The target is a DUF7296 domain-containing protein, possibly a single domain of it.

Target sequence: MYFTFYQSNPGGFTIVNDSVCDVVIIETDTADQANKKAEEIGIYFDGCSTGNDCPCCGDRWDAQYSDDKGTEEPELYGVPVYEVKSGLFRSQAYIYHLDGTKEVVNFRDN

Starting nanobody, numbered sequentially like the target: QVQLVESVGGLVQPGDSLRLSCAASGPNVSKKVIAWFRQVPGKEREFVSHIFGSFMIEYADSVEGRFTISRDSAKRTVYLQMNTLAPEDTAAYYCAAMEMRLGLPVRPENIESWGQGTLVTVSS

In silico complex, binder last:
Amino acid sequence: MYFTFYQSNPGGFTIVNDSVCDVVIIETDTADQANKKAEEIGIYFDGCSTGNDCPCCGDRWDAQYSDDKGTEEPELYGVPVYEVKSGLFRSQAYIYHLDGTKEVVNFRDN
Amino acid sequence: QVQLVESVGGLVQPGDSLRLSCAASGPNVSKKVIAWFRQVPGKEREFVSHIFGSFMIEYADSVEGRFTISRDSAKRTVYLQMNTLAPEDTAAYYCAAMEMRLGLPVRPENIESWGQGTLVTVSS
């Protein structure tokens, strides 16, 4: 199942590197496994409480709830990423497949 | 299906503040748009505000600048802080949930779950 992590922009910026970007999608069996894999990739949760994020701006990342089911395909805002015509201010997603491959999907204006 | 429980509303004076909460439970709550609507008897439900995640927020023009929507993900709760209340804000307030889907507007016909509603009265 695929679990989508949206990055907010606390402090007015987003983190983009080889591991994370605007949207990170992780294929695992459960939400808890997706959260664990996300932390291994460099995603951090509870940024305001841990001092990684400014409390006035909110958390950069939100964890999946333990009872979240995920989706059978990688999705952006409820639409399979391969069918998205406009990413609604999201430029790309990184997809971490269960087989260990990483895929990059670019949104809009190609 | 997501279940929604609103906090108790109240009777307040013009200019007062009131905070409503909506506790959301069920599978895939993080994937839902949570919205507030309000209804005056004899009228249709009116959009007030919605939130998706912690970052995608909209307000109706009539409440922008006075009302603030926010989310506590750890408690699975959405809040509506209502400041500078006026008699025209008197209504039953409803928490609502729908799928987050590109191109799907936040309208009553697209809501999959409604709370029971809570009455807010601003005396005149």

Every structure and every effect on binding described here is computed rather than measured.

## Mutant 1: positions 27 and 52

Binding is evaluated for Pro27→Phe/Phe52→Leu, which is predicted to hurt it severely. In the reference, the best design so far, binder Pro27 in CDR1 grazes target Asp67, while Phe52 in CDR2 rests against target Tyr6 and Tyr77. The mutant has no reliable docked structure. Losing the ring at 52 is a plausible cause, although the mutations cannot be separated.

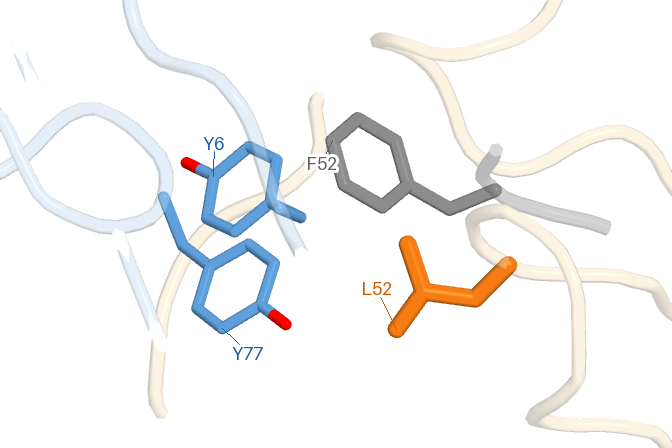
Phe52→Leu beside target Tyr6 and Tyr77, with the old side chain in gray, the new one in orange and target residues in blue. These views use one predicted model apiece and draw its polar contacts as dashes; the text goes by what most predictions agree on, which may be fewer bonds.

## Mutant 2: position 99

Glu99→Lys appears inconsequential for predicted binding. Neither side chain makes a lasting contact with the target from this CDR3 position, which probably explains why even a charge reversal passes unnoticed. The reference keeps Glu99.

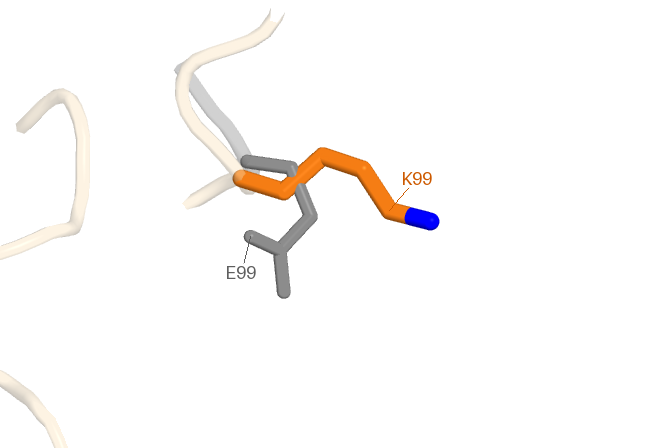
Glu99→Lys, with no target residue near enough to be drawn.

## Mutant 3: positions 28, 52 and 55

Against the reference, Asn28→His/Phe52→His/Phe55→Trp is predicted to bind far more weakly. Binder Asn28 hydrogen-bonds through its backbone to target Asp68 and also bonds to the backbone of target Lys69. Both phenylalanines lie against target Tyr6 and Tyr77. No convincing pose survives, suggesting that aromatic character alone may not suffice in CDR2, though His28 could also be responsible.

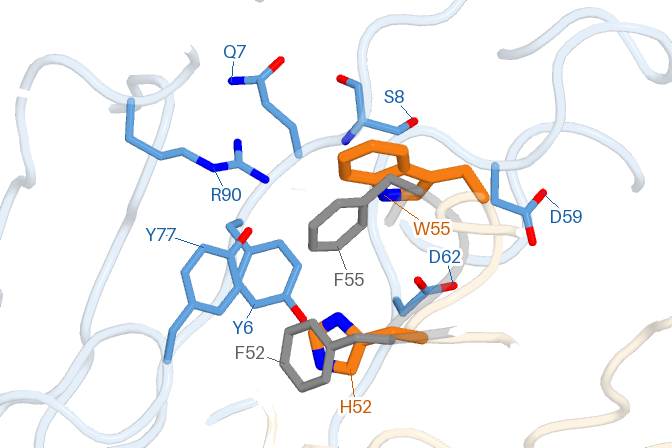
Phe52→His and Phe55→Trp near target Tyr6, Ser8, Asp62 and Tyr77.

## Mutant 4: position 55

With Phe55→Leu, the binder's modelled hold on the target loosens. The leucine touches target Ser8 instead of Tyr6 and Tyr77, and neighbouring binder Ser54 loses its hydrogen bond to target Asp62. A broad, flat ring seems to fit this surface better than a branched side chain.

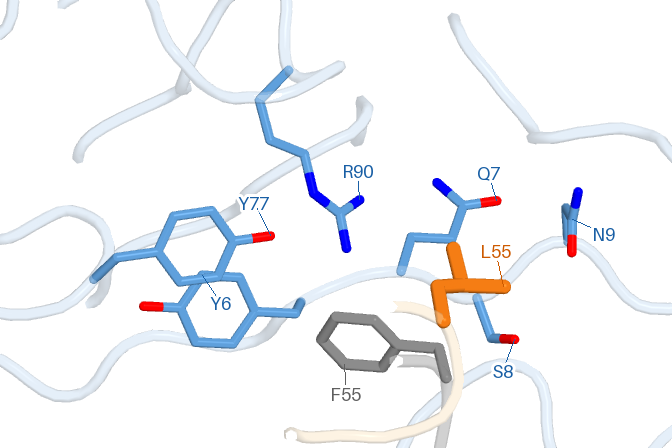
Phe55→Leu among target Tyr6, Ser8 and Tyr77.

## Mutant 5: position 102

The binder receives Leu102→Glu, and the predicted outcome is a steep decline. In CDR3, Leu102 forms a backbone-to-backbone hydrogen bond with target Tyr77 and nestles among target Tyr77, Val79, Val84 and Leu88. With glutamate, the binder cannot be placed confidently, probably because a carboxylate is costly to bury in so hydrophobic a patch.

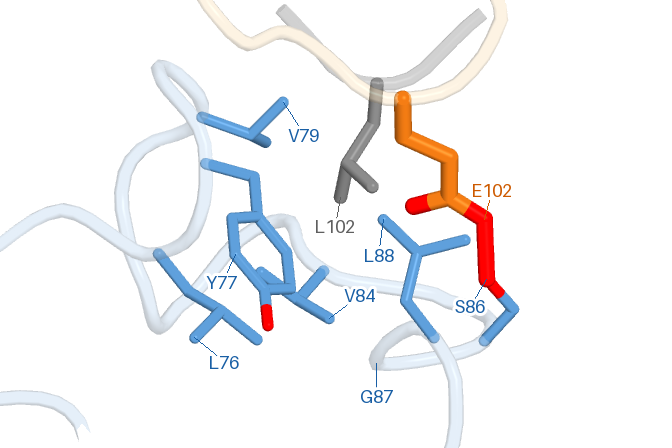
Leu102→Glu near target Tyr77, Val79, Val84 and Leu88.

## Mutant 6: positions 28, 32 and 56

Asn28→Asp/Lys32→Arg/Met56→Leu leaves the predicted hold on the target tighter, and this mutant becomes the reference. Binder Asp28 retains the hydrogen bond to the backbone of target Lys69 and now leans against that residue. However, it loses the backbone bond to target Asp68 and brings a like charge close to it. Binder Leu56 touches target Tyr77 and Leu88, as methionine did, and position 32 stays out of steady contact. These contacts do not clearly explain the gain, and no single mutation can be credited.

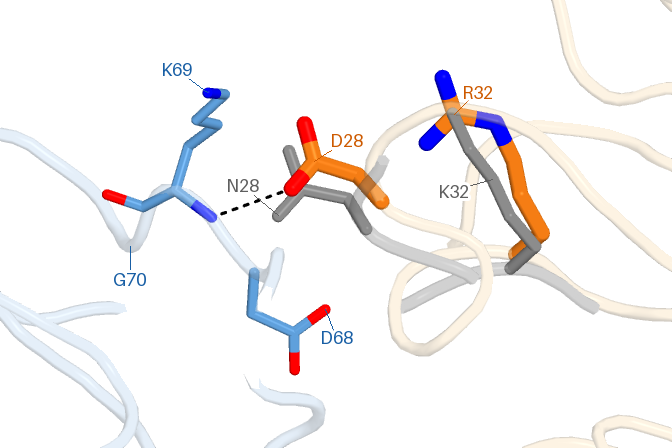
Asn28→Asp and Lys32→Arg, shown with target Asp68, Lys69 and Gly70.

## Mutant 7: positions 28, 56 and 101

Evaluation of Asp28→Trp/Leu56→Thr/Arg101→Val predicts serious harm to binding. Binder Arg101 only brushes target Tyr77, Gly78 and Val79, whereas Asp28 engages target Lys69 and Leu56 covers target Tyr77 and Leu88. The mutant yields no trustworthy pose. Added bulk at 28 or reduced hydrophobic surface at 56 could each contribute.

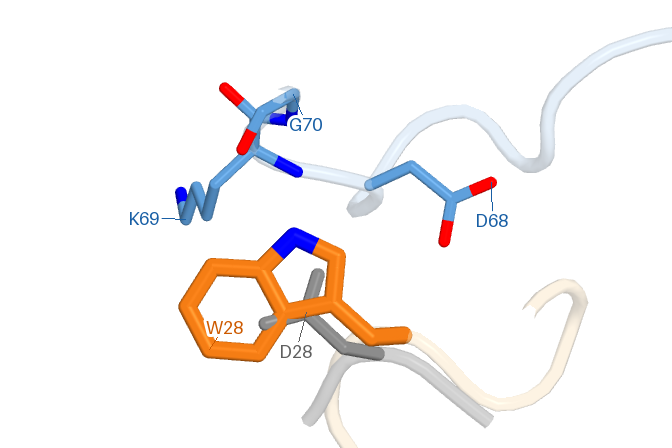
Asp28→Trp beside target Asp68, Lys69 and Gly70.

## Mutant 8: positions 28 and 102

Asp28→Tyr/Leu102→Phe appears highly detrimental to computed binding, with no dependable model of the complex. Phenylalanine preserves the hydrophobicity of binder Leu102 but may be too large for the space among target Tyr77, Val79, Val84 and Leu88. Binder Tyr28 might equally disturb the contact with target Lys69.

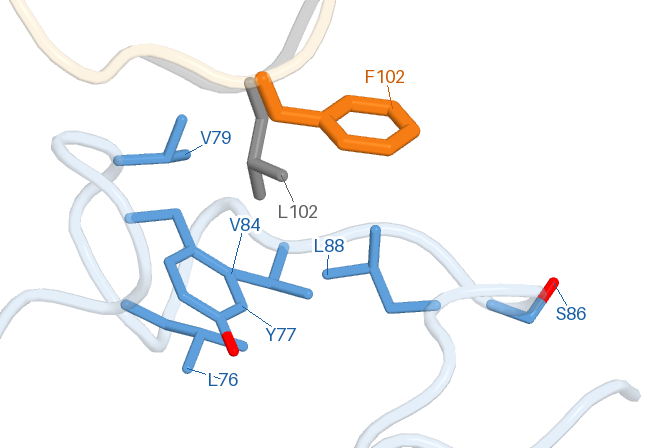
Leu102→Phe near target Tyr77, Val79, Val84 and Leu88.

## Mutant 9: position 28

Compared with the reference, Asp28→Pro is weaker in predicted binding. The proline merely skims target Asp68, and both the hydrogen bond and the packing with target Lys69 disappear. Removing the like charge evidently does not compensate, perhaps because proline lacks a polar side chain and constrains CDR1.

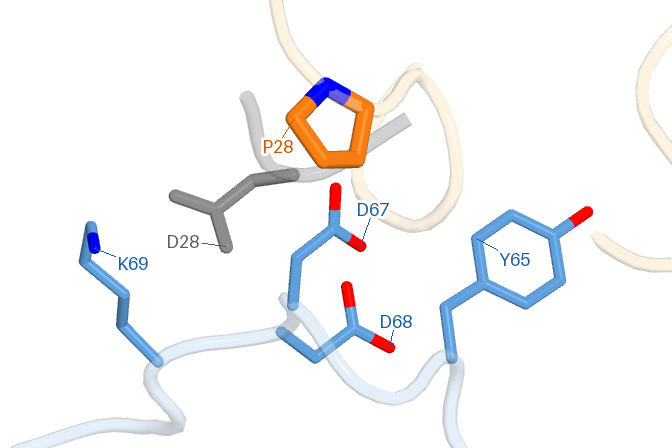
Asp28→Pro near target Tyr65, Asp67, Asp68 and Lys69.

## Mutant 10: position 52

With Phe52→Tyr, the predicted hold loosens sharply, and no pose is credible. The only addition is a hydroxyl on the ring that meets target Tyr6 and Tyr77. The original arrangement may offer that group neither room nor a hydrogen-bonding partner.

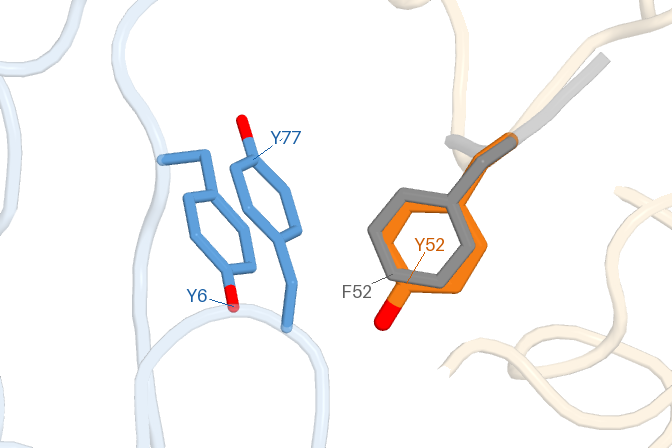
Phe52→Tyr beside target Tyr6 and Tyr77.

## Mutant 11: positions 28, 29 and 56

The next change is Asp28→Gly/Val29→Ser/Leu56→Met, and the result is a large fall in predicted binding, without a settled pose. Methionine at 56 already contacted target Tyr77 and Leu88 in the starting design, so suspicion falls mainly on CDR1. Binder Val29 has no persistent target contact in the reference, but replacing it together with Asp28 may leave the loop too flexible to engage target Lys69.

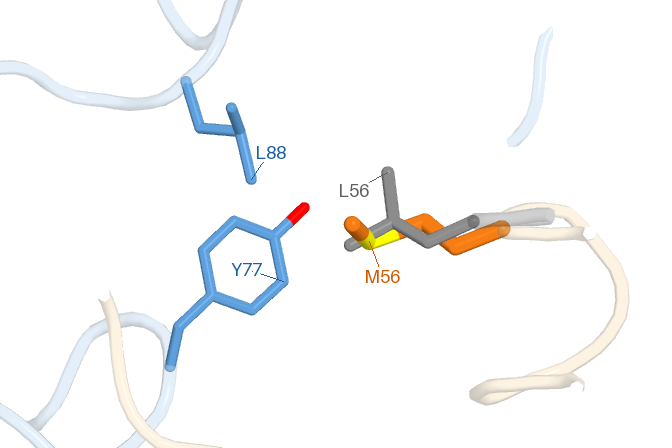
Leu56→Met beside target Tyr77 and Leu88.

## Mutant 12: positions 52, 56 and 102

Phe52→Tyr/Leu56→Val/Leu102→His leaves the modelled hold looser, and the binder docks differently. Its His102 abandons the patch around target Tyr77, touching target Phe3, Asp68 and Gly70 and hydrogen-bonding to Asp68 and the Thr4 backbone. Binder Tyr52 keeps only target Tyr6, while Val56 meets target Tyr6, Ser8 and Tyr77. The rearrangement may explain why the loss is milder than with Tyr52 alone.

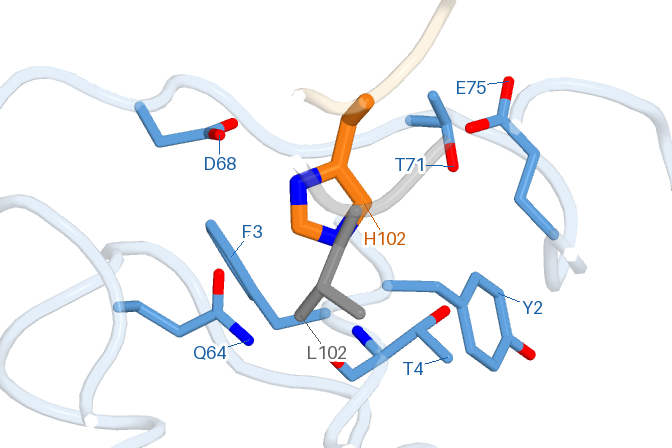
Leu102→His near target Phe3, Thr4 and Asp68, with the old binder laid onto the new pose.

## Mutant 13: positions 30 and 100

Binding is assessed for Ser30→Met/Met100→Trp, which is expected to damage it badly. Binder Ser30 touches target Tyr65 and hydrogen-bonds to target Asp68, while Met100 lies against target Tyr77. No reliable pose emerges. Losing the serine hydroxyl and crowding either site are possible explanations.

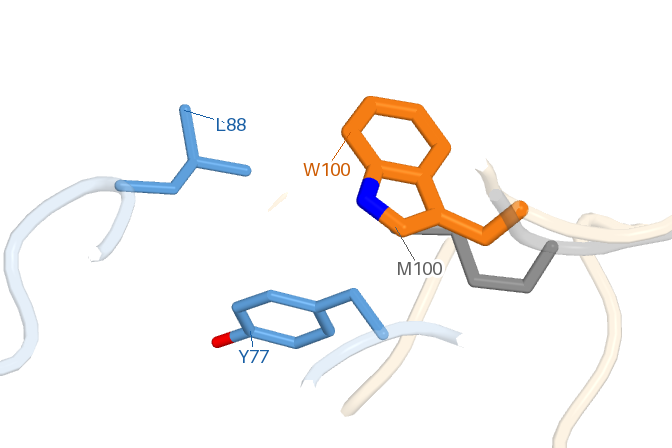
Met100→Trp near target Tyr77 and Leu88.

## Mutant 14: position 102

Leu102→Ser appears strongly detrimental to predicted binding. The backbone hydrogen bond to target Tyr77 survives, but the packing against target Tyr77, Val79, Val84 and Leu88 is gone, and binder Leu56 also loses touch with target Leu88. Together with the glutamate result, this suggests that the hydrophobic side chain matters greatly and that the backbone bond cannot substitute for it.

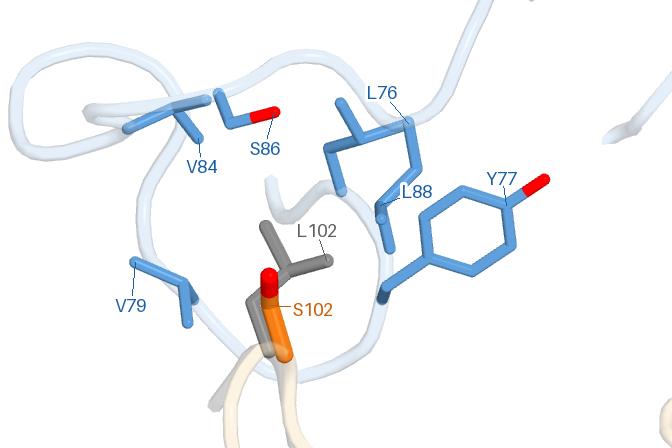
Leu102→Ser near target Tyr77, Val79, Val84 and Leu88.

## Mutant 15: positions 30, 52 and 55

Relative to the reference, Ser30→Gly/Phe52→Arg/Phe55→Gly is computed to bind much more weakly, and its placement is uncertain. The mutations remove the hydroxyl that can bond to target Asp68 and both rings facing target Tyr6 and Tyr77. The loss agrees with the single mutants at 52 and 55, but cannot be apportioned.

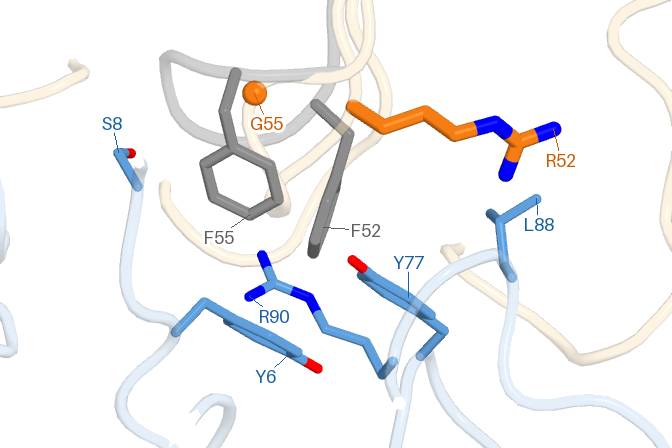
Phe52→Arg and Phe55→Gly near target Tyr6, Ser8 and Tyr77, with the mutant laid onto the reference pose.

## Mutant 16: position 31

With Lys31→Tyr, the predicted hold tightens, and the mutant becomes the reference. In CDR1, Lys31 reached only target Gly70, touching it and bonding to its backbone. Tyrosine lies against target Gln64, Asp68 and Gly70 and hydrogen-bonds to Gln64 and the Thr4 backbone. A ring with a polar tip seems well suited here, supplying both surface and directed bonds.

Binder Asp28 also gains packing and a backbone bond with target Asp68, plus a bond to the target Gly70 backbone. These gains apparently outweigh the lost contacts of binder Ser30 with target Tyr65 and binder Leu102 with target Val84.

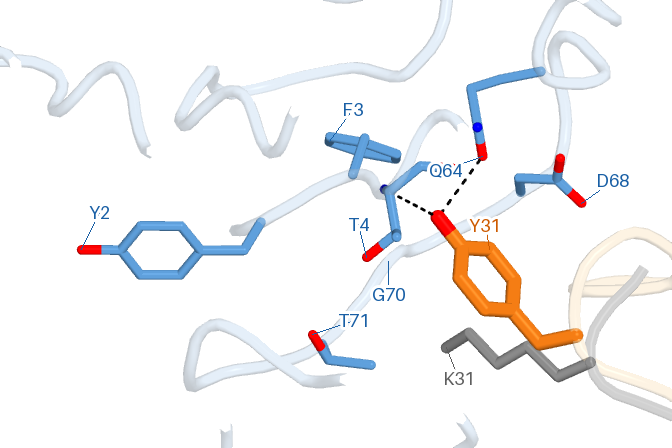
Lys31→Tyr among target Thr4, Gln64, Asp68 and Gly70.

## Mutant 17: position 53

Gly53→Leu is introduced, and predicted binding declines. The CDR2 glycine had no stable target contact, whereas leucine reaches target Tyr6. Binder Tyr31 additionally touches target Thr71, and framework Arg71 of the binder forms a salt bridge with target Asp62. The new contacts do not account for the decline, which might reflect strain from replacing a flexible glycine.

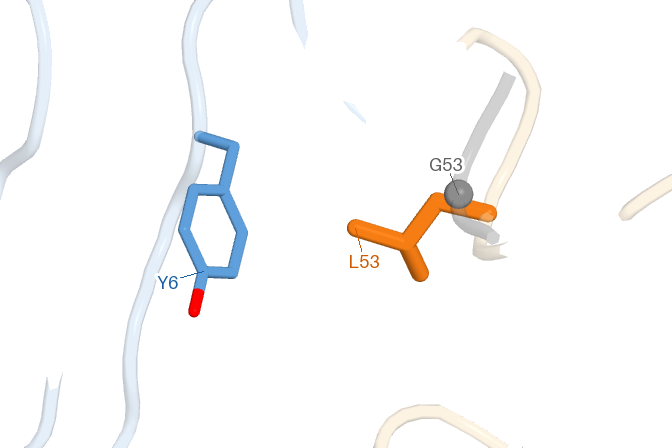
Gly53→Leu beside target Tyr6.

## Mutant 18: positions 27, 28 and 100

Pro27→Ile/Asp28→Ser/Met100→Tyr leaves the expected hold far looser, with no well-defined complex. In the reference, binder Pro27 rests on target Lys69, Asp28 engages target Asp68, Lys69 and Gly70, and Met100 meets target Tyr77. Both CDR1 and CDR3 contacts are altered at once, so the cause remains unresolved.

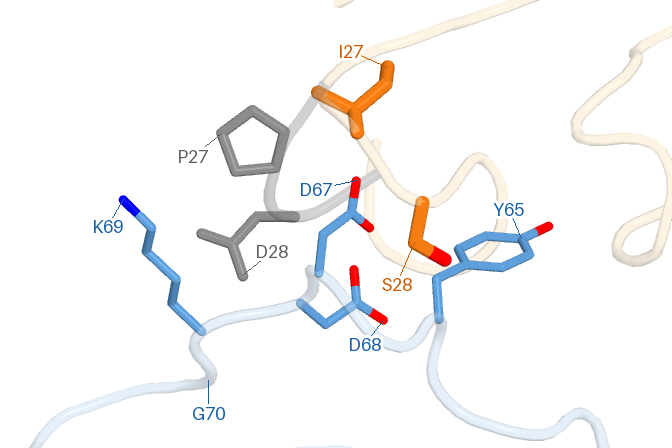
Pro27→Ile and Asp28→Ser near target Asp68, Lys69 and Gly70, with the mutant laid onto the reference pose.

## Mutant 19: positions 53 and 54

Binding is evaluated for Gly53→Leu/Ser54→Lys, which is predicted to help, making this mutant the reference. Binder Leu53 again meets target Tyr6. Where Ser54 offered a hydrogen bond to target Asp62, the longer, positive lysine forms a salt bridge with it and also bonds to target Ser8 and the Asp59 backbone. Binder Tyr31 gains target Thr71, and Phe55 exchanges target Tyr77 for Ser8. Binder Val29 and Ser73 lose hydrogen bonds to target Asp68 and Asp62, respectively.

Because Leu53 alone is unfavorable, Lys54 appears responsible for the improvement in this background. Whether it needs Leu53 is untested.

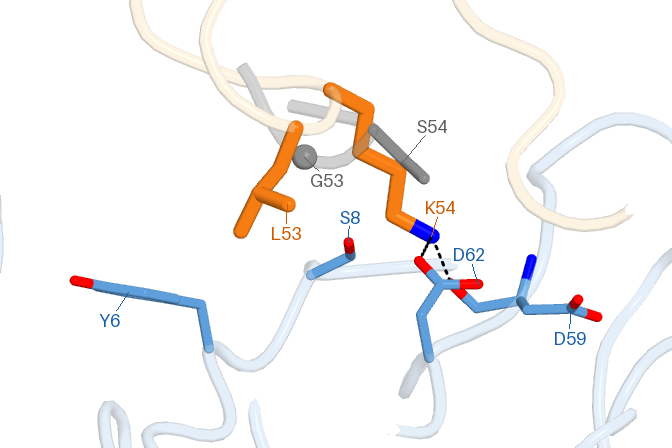
Gly53→Leu and Ser54→Lys near target Tyr6, Ser8, Asp59 and Asp62.

## The final design and the target's preferences

The best design carries Asn28→Asp/Lys31→Tyr/Lys32→Arg/Gly53→Leu/Ser54→Lys/Met56→Leu. Its interface is modelled confidently, and it is predicted to bind far better than the starting nanobody.

Final sequence: QVQLVESVGGLVQPGDSLRLSCAASGPDVSYRVIAWFRQVPGKEREFVSHIFLKFLIEYADSVEGRFTISRDSAKRTVYLQMNTLAPEDTAAYYCAAMEMRLGLPVRPENIESWGQGTLVTVSS

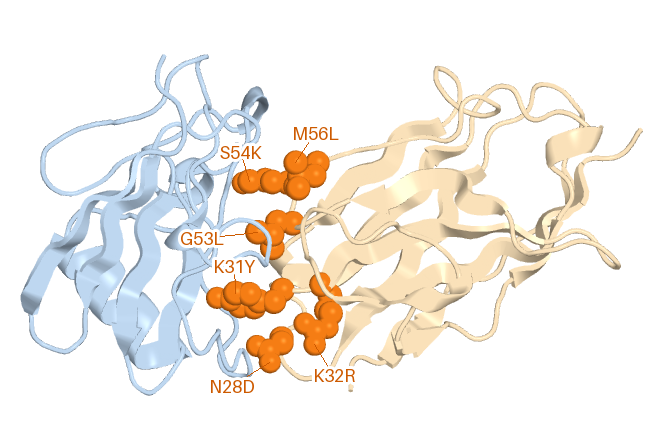
The final complex, with the target in pale blue, the binder in pale orange and side chains that differ from the start as orange spheres.

The predictions favor hydrophobic cover around target Tyr6 and Tyr77. On the binder, this means unmodified phenylalanine rings at 52 and 55, and leucine at 102 against target Tyr77, Val79 and Leu88. Binder Leu56 and Met100 add contact with target Tyr77, although neither is tested alone.

Beside this patch, the predictions favor polar groups that reach specific partners: binder Tyr31 for target Thr4 and Gln64, and binder Lys54 for target Asp62. Binder Asp28 and Ser30 hold the target loop around Asp68, while framework Arg71, Ser73 and Arg76 engage target Tyr65, with Arg76 also pairing with target Asp67.

They disfavor charged or small polar side chains at binder position 102, a hydroxyl on the ring at 52, leucine at 55, proline at 28, and leucine at 53 without the accompanying lysine. Large rings at 28, 100 and 102 also fare poorly, but only in combinations, so the case against them is less certain.